Target, a DUF2799 domain-containing protein from Vibrio: MKWKVLLFSFALVGCSSQITPMLSDDVDAWQSYGEQRASDGYIVQSEKKLLAYAISGEVTSEQYQAYLNGYQLGKEEYCQQDARMLGRLGKPYRGICNDIDPFFQSDYDNAYRLW

Starting binder, a nanobody (VHH), numbered sequentially along its chain: QVQLVESGGGLVQPGGSLRLSCAASGSTKYIFSMGWYRQAPGEQRESVASMYITGRAIYADSVKGRFTISRDNAKNTVALQMNSLKPEDTAVYYCHARIVLGDGEKPYWGQGTQVTVSS

The predicted pose of the binder on its target:
């Protein structure tokens, strides 16, 4: 079960290239998306990449600013977790905590290597 | 291309004040954070104060209550007001910024400005 769960994660994401627009013009939607993005441990996205998600087909500076504000909030939360536990569980770490917790990477790497 | 230029360093007596300023130029549309690091001779570079895109400021414990960071978003400038200076604040102070260029964020550093607190 445990090692199959890792394979399921990649398999469920791997072949879909479809991008459905899902971000309304509401700046709160952009902030919430940014927060979730960082809380899930992903790197920040460019305006160009987010264009495909915008229902209007455009990304305004206000919307992207809201995304970045949310992303910072999510990053602050994400970087509070125990990096050693993340490594012991074999979960990916994409290096987003360097400015918040300079020991996060080394704590993660040391625990991950025990695998 | 991004350039960070510091100013305002110098020699000051204990208990005195200095104001550092840093201006960012170039590809600076989305500055994720700006702030200050310092390095004394023989020491590792340490964070002093940072202001994030959210407007939230964080400070090293050793400077809380004495230093204040502020940012002028229109000019992409950050300032550090340093009050009640002590000899242990003597260091080279580096402006630091994290800027979104493409996917991800990239760090940029200034050349540093010397702050010396001595009688």
């Amino acid at each position: 079960m445990k090692w199959k769960v890792l394979l399921f994660s990649f398999a469920l994401v791997g072949c879909s290239s479809q991008i459905t627009p899902m971000l309304s013009d509401d700046v709160d939607a952009w902030q919430s998306y940014g927060e979730q993005r960082a809380s899930d441990g992903y790197i920040v996205q460019s305006e160009k990449k987010l264009l495909a998600y915008a229902i209007s087909g455009e990304v305004t500076s206000e919307q992207y600013q809201a995304y970045l504000n949310g992303y910072q909030l999510g990053k602050e939360e994400y970087c509070q977790q125990d990096a050693r536990m993340l490594g012991r569980l074999g979960k990916p770490y994409r290096g987003i905590c360097n400015d918040i917790d300079p020991f996060f990477q080394s704590d993660y790497d040391n625990a991950y290597r025990l695998w | 291309q991004v350039q960070l230029v510091e100013s305002g360093g110098g020699l000051v007596q204990p208990g005195g004040s200095l104001r550092l300023s840093c201006a960012a130029s170039g590809s600076t549309k989305y500055i994720f954070s700006m702030g200050w690091y310092r390095q004394a001779p023989g020491e590792q570079r340490e964070s002093v104060a940072s202001m994030y895109i959210t407007g939230r400021a964080i400070y090293a414990d050793s400077v809380k209550g004495r230093f204040t960071i502020s940012r002028d978003n229109a000019k992409n400038t950050v300032a550090l007001q340093m009050n009640s200076l002590k000899p242990e604040d003597t260091a080279v102070y580096y402006c630091h910024a994290r800027i979104v260029l493409g996917d991800g964020e990239k760090p940029y550093w200034g050349q540093g400005t010397q702050v010396t607190v001595s009688s």

The site comprised a helical face of the target, including Tyr64, Leu68, Gln72 and Glu76, flanked by loops around Val44 and Asp99. The binder's CDR1 and CDR2 lay against the helical face, while CDR3 reached both loops. All structures and binding effects described here were predicted by computation, and none was measured.

## Variant 1: Y30D

Y30D, in CDR1, was predicted to be strongly deleterious, and the complex could not be modelled reliably. Tyr30 had hydrogen-bonded to the target's Glu47 and Ser61, its ring resting against Glu47, Tyr64 and Leu68. Aspartate probably offered too little nonpolar surface while bringing negative charge near Glu47.

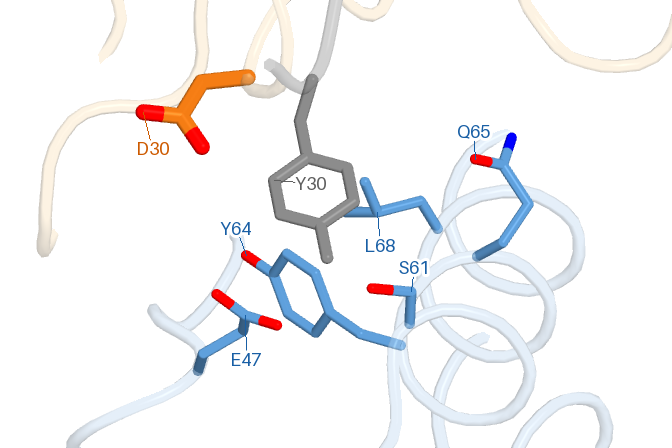
Y30D overlaid on the earlier pose near target Glu47, Ser61, Tyr64 and Leu68, with the old side chain gray, the new one orange and target residues blue. These views use one predicted model apiece and draw its polar contacts as dashes; the text goes by what most predictions agree on, which may be fewer bonds.

## Variant 2: G104N

In CDR3, G104N was predicted to be highly deleterious, leaving no dependable pose. Gly104 had formed a backbone-to-backbone hydrogen bond with the target's Val44. That close approach may have required glycine's small size or flexibility.

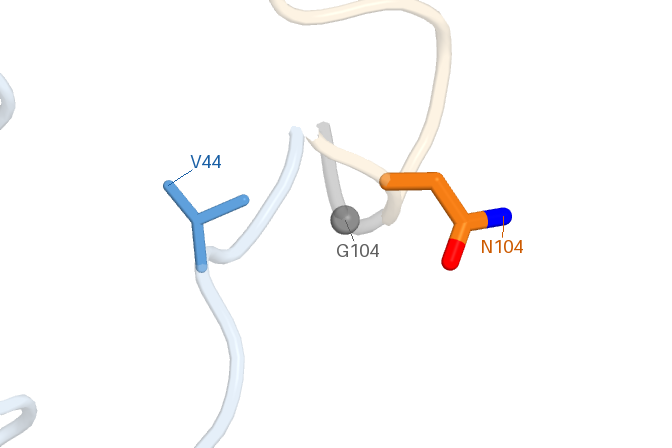
G104N beside target Val44.

## Variant 3: D103Y

The prediction for D103Y was strongly deleterious, with the binder's placement uncertain. Asp103 of CDR3 had hydrogen-bonded to the backbone and side chain of the target's Ser46 and formed a salt bridge with Lys49. A bulky, uncharged ring plausibly fitted this polar spot poorly.

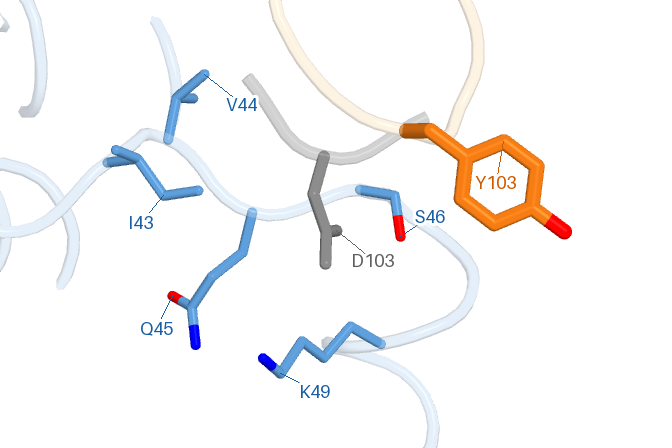
D103Y overlaid on the earlier pose near target Ser46 and Lys49.

## Variant 4: R56Y/D103A

Together, R56Y/D103A were predicted to be severely deleterious and gave no trustworthy pose. They removed the groups behind CDR2's salt bridge to the target's Glu76 and CDR3's to Lys49. Either mutation, or both, could have been responsible.

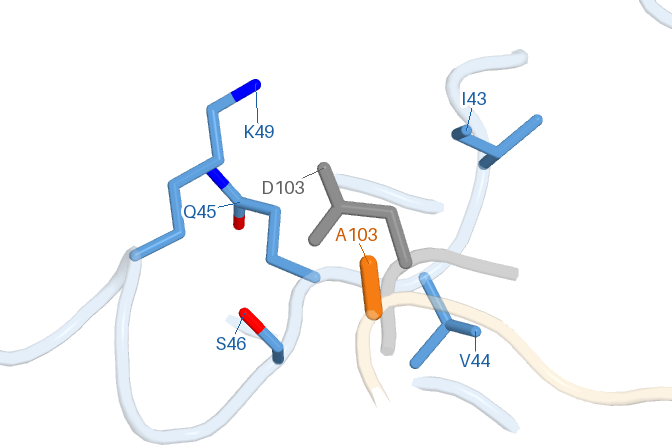
D103A overlaid on the earlier pose near target Ser46 and Lys49.

## Variant 5: F32L/Y52F

F32L/Y52F was predicted to be beneficial and became the incumbent. In CDR1, Phe32 had touched the target's Leu68, Tyr71 and Gln72, whereas leucine met only Leu68. In CDR2, Phe52 kept tyrosine's contact with target Gln72 and added Ile100. The smaller side chains may have let the binder settle better, though their contributions were not separated. The gain came despite lost hydrogen bonds from binder Asp103 and Gly104, so those bonds alone could not explain the earlier CDR3 results.

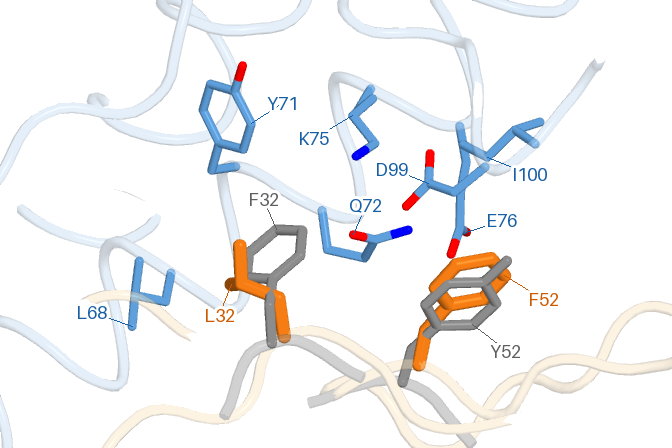
F32L/Y52F among target Leu68, Tyr71, Gln72 and Ile100.

## Variant 6: R56M

R56M was predicted to be neutral, so the incumbent stayed. Methionine gave up the salt bridge to the target's Glu76 but lay against Glu76 and Ile100, while binder Thr54 gained a hydrogen bond to Glu76. These contacts apparently compensated for the missing charge.

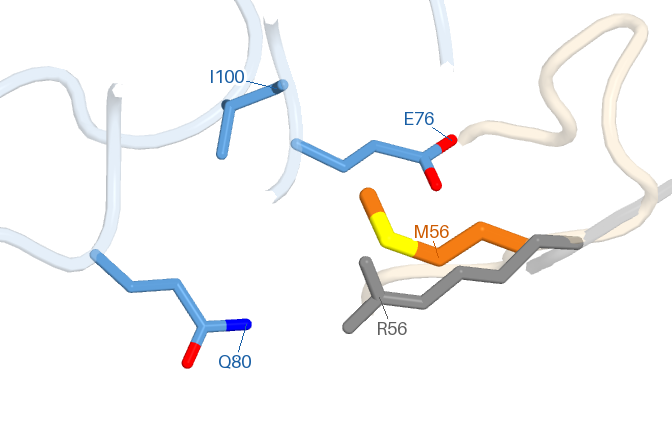
R56M near target Glu76 and Ile100.

## Variant 7: K29T/T54S

A strongly deleterious effect was predicted for K29T/T54S. In CDR1, threonine lost Lys29's hydrogen bond to the target's Ser61. In CDR2, Ser54 kept target Leu73 and hydrogen-bonded to Glu76, but no longer touched Gln72. Binder Tyr30 also lost its hold on target Glu47 and Ser61, which may have outweighed the polar contacts Asp103 regained. Neither mutation was tested alone.

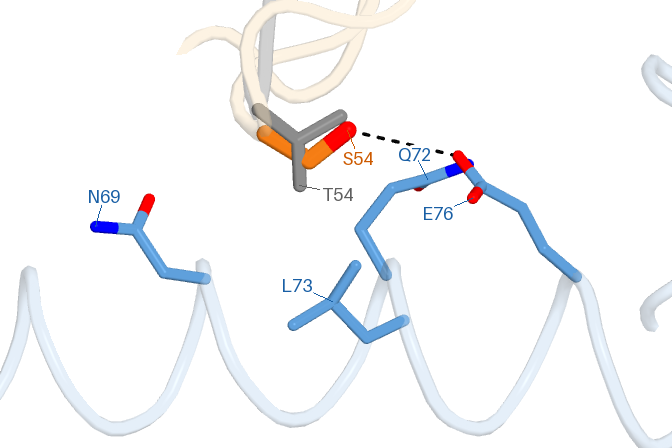
T54S near target Gln72, Leu73 and Glu76.

## Variant 8: L32A/F52Y

The pair L32A/F52Y was predicted to be neutral and was not kept. Ala32 lost contact with the target's Leu68, and Tyr52 retained Gln72 without Ile100, while binder Asp103 recovered its bonding to target Ser46. This variant differed from the start only at position 32 yet matched the incumbent, suggesting that removing the bulky Phe32 had mattered in variant 5.

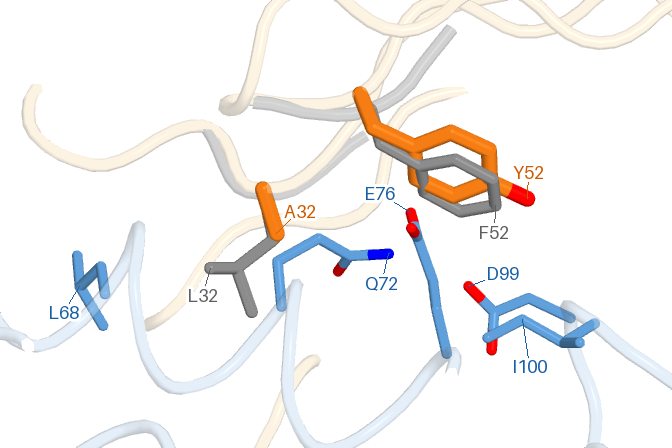
L32A/F52Y near target Leu68, Gln72 and Ile100.

## Variant 9: I53H/V100M

I53H/V100M was predicted to be highly deleterious, with no reliable binding arrangement. Ile53 of CDR2 had nestled against the target's Leu68, Asn69 and Gln72, and Val100 of CDR3 against Tyr64. A polar ring or a longer chain could have disrupted these snug fits, but the blame could not be apportioned.

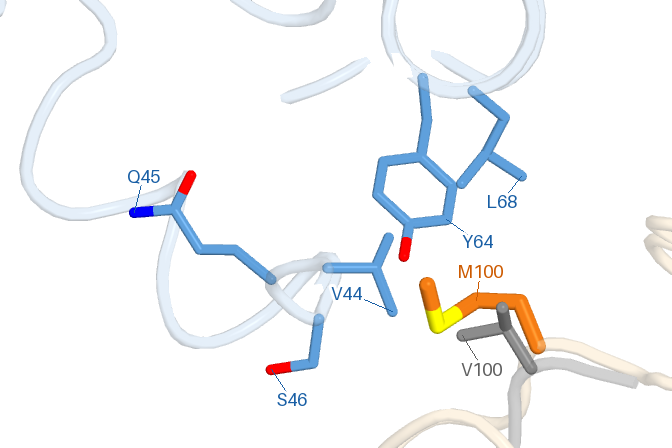
V100M overlaid on the earlier pose near target Val44, Tyr64 and Leu68.

## Variant 10: F52L

On its own, F52L was predicted to be deleterious. Leucine still touched the target's Gln72 but exchanged Ile100 for Glu76. Since tyrosine had been tolerated without reaching Ile100, the likelier loss was the flat aromatic surface against Gln72.

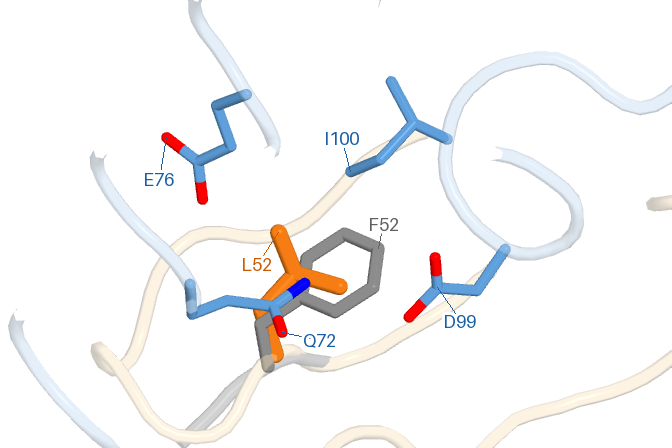
F52L near target Gln72, Glu76 and Ile100.

## Variant 11: I53Q

For I53Q, the predicted effect was strongly deleterious. Glutamine hydrogen-bonded to the backbone of the target's Leu68 and kept Gln72, but lost isoleucine's packing against Leu68 and Asn69. Binder Thr54 also slipped off target Leu73. A polar bond seemed a poor substitute for nonpolar bulk here.

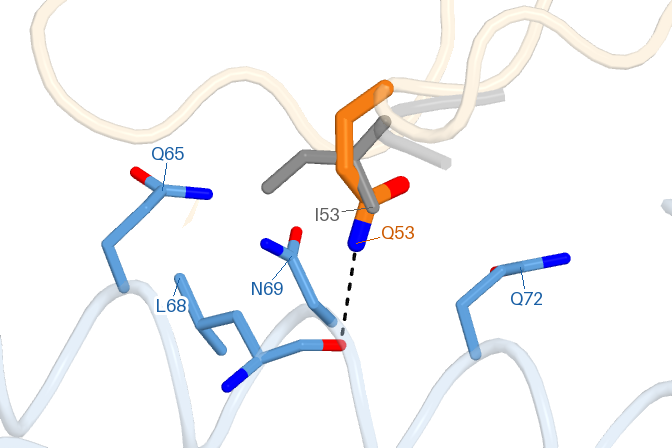
I53Q near target Leu68, Asn69 and Gln72.

## Variant 12: F52K

F52K was predicted to be severely deleterious. Lysine kept the target's Gln72 and formed a salt bridge with Asp99, but lost Ile100, while binder Lys29 and Tyr30 lost their hydrogen bonds to target Ser61. The new ion pair probably could not repay the missing ring and the cost of partly burying a charge.

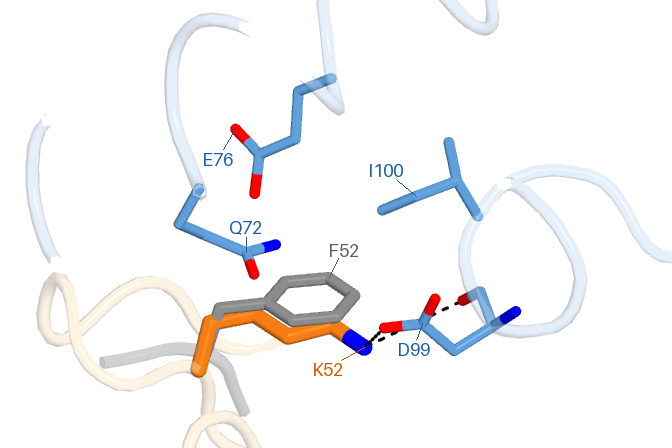
F52K near target Gln72, Asp99 and Ile100.

## Variant 13: Y30P

The Y30P mutation was predicted to be deleterious. Proline preserved contact with the target's Tyr64 and Leu68 but lost Glu47 and Ser61. Its nonpolar ring may explain why a pose survived here and not with aspartate, though it lacked tyrosine's reach and hydroxyl.

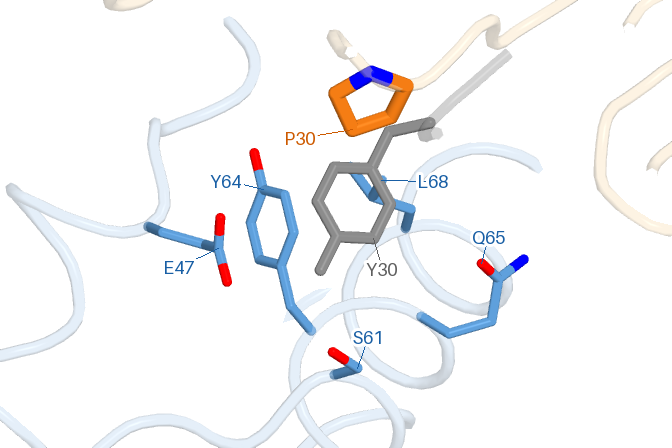
Y30P near target Glu47, Ser61, Tyr64 and Leu68.

## Variant 14: I58Y

At the edge of CDR2, I58Y was predicted to be deleterious. Isoleucine had only grazed the target's Asp99 and Ile100, and tyrosine merely brushed Ile100. So small a contact change did not explain the decline.

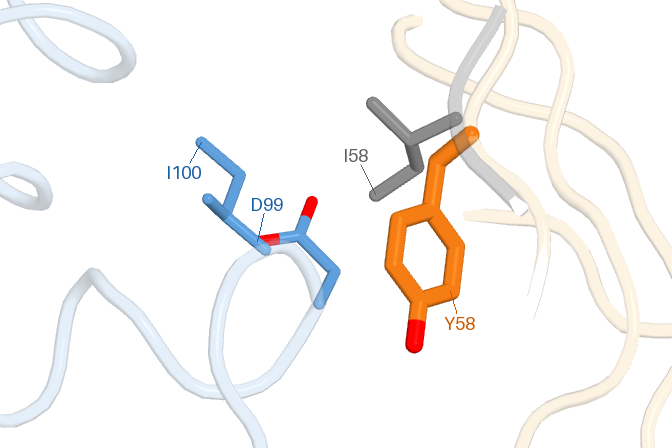
I58Y near target Asp99 and Ile100.

## Variant 15: I58Q

I58Q was predicted to be beneficial and joined F32L/Y52F in the incumbent. Glutamine turned a glancing contact into hydrogen bonding with the backbone of the target's Asp99 and Ile100. Its flexible amide probably suited this exposed loop better than isoleucine or tyrosine had. Binder Tyr30 meanwhile lost its bond to target Ser61, and binder Val100 shifted from target Tyr64 to Val44.

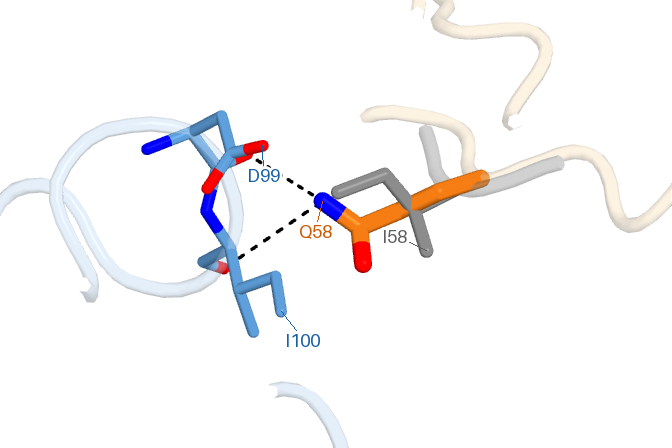
I58Q near target Asp99 and Ile100.

## Variant 16: R98N

In CDR3, R98N was predicted to be beneficial and was carried forward. Arg98 had formed a salt bridge with the target's Asp99 but sat near the like-charged Lys75. Asparagine scarcely touched Asp99, which instead accepted a hydrogen bond from binder Ser33. Relieving the repulsion may have outweighed losing both the salt bridge and binder Gln58's bond to Asp99.

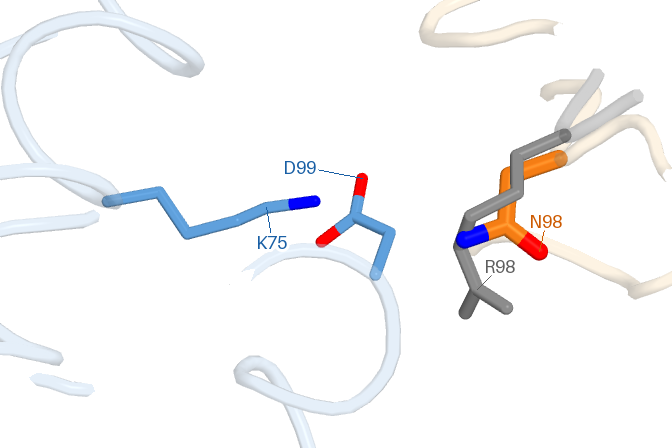
R98N near target Lys75 and Asp99.

## What the predictions favor

The best design carried F32L/Y52F/I58Q/R98N and had a confidently modelled interface, with predicted binding far better than at the start.

Its sequence: QVQLVESGGGLVQPGGSLRLSCAASGSTKYILSMGWYRQAPGEQRESVASMFITGRAQYADSVKGRFTISRDNAKNTVALQMNSLKPEDTAVYYCHANIVLGDGEKPYWGQGTQVTVSS

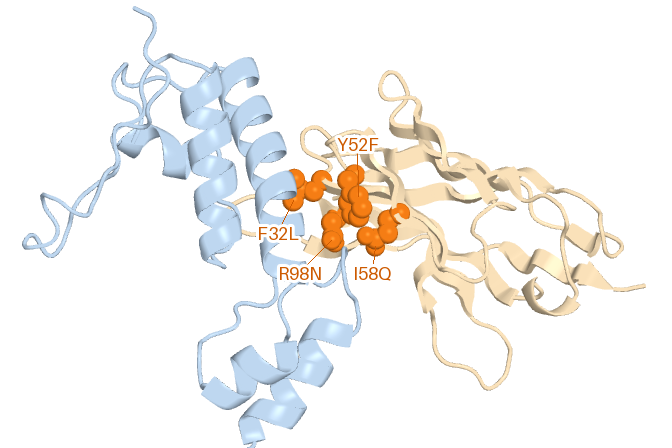
The final complex, with the target pale blue, the binder pale orange and the mutated side chains as orange spheres.

On the helical face, the predictions favored shape and nonpolar contact: binder Tyr30 against target Glu47, Tyr64 and Leu68, Ile53 against Leu68, Asn69 and Gln72, and an aromatic residue at binder position 52 against Gln72. Binder position 32 appeared to prefer something smaller than phenylalanine, while position 56 accepted arginine or methionine beside target Glu76.

Along the target's Asp99–Ile100 loop, they favored neutral polar groups, with binder Gln58 reaching the backbone and Asn98 in place of a positive charge near Lys75. At the target's Val44–Ser46 loop, they supported keeping binder Asp103 and Gly104.

The substitutions to avoid, as modelled, were a charge at binder position 30 or 52, a polar residue at 53, tyrosine at 58, and added bulk at 103 or 104. A new hydrogen bond or salt bridge did not make up for disturbing the central packing.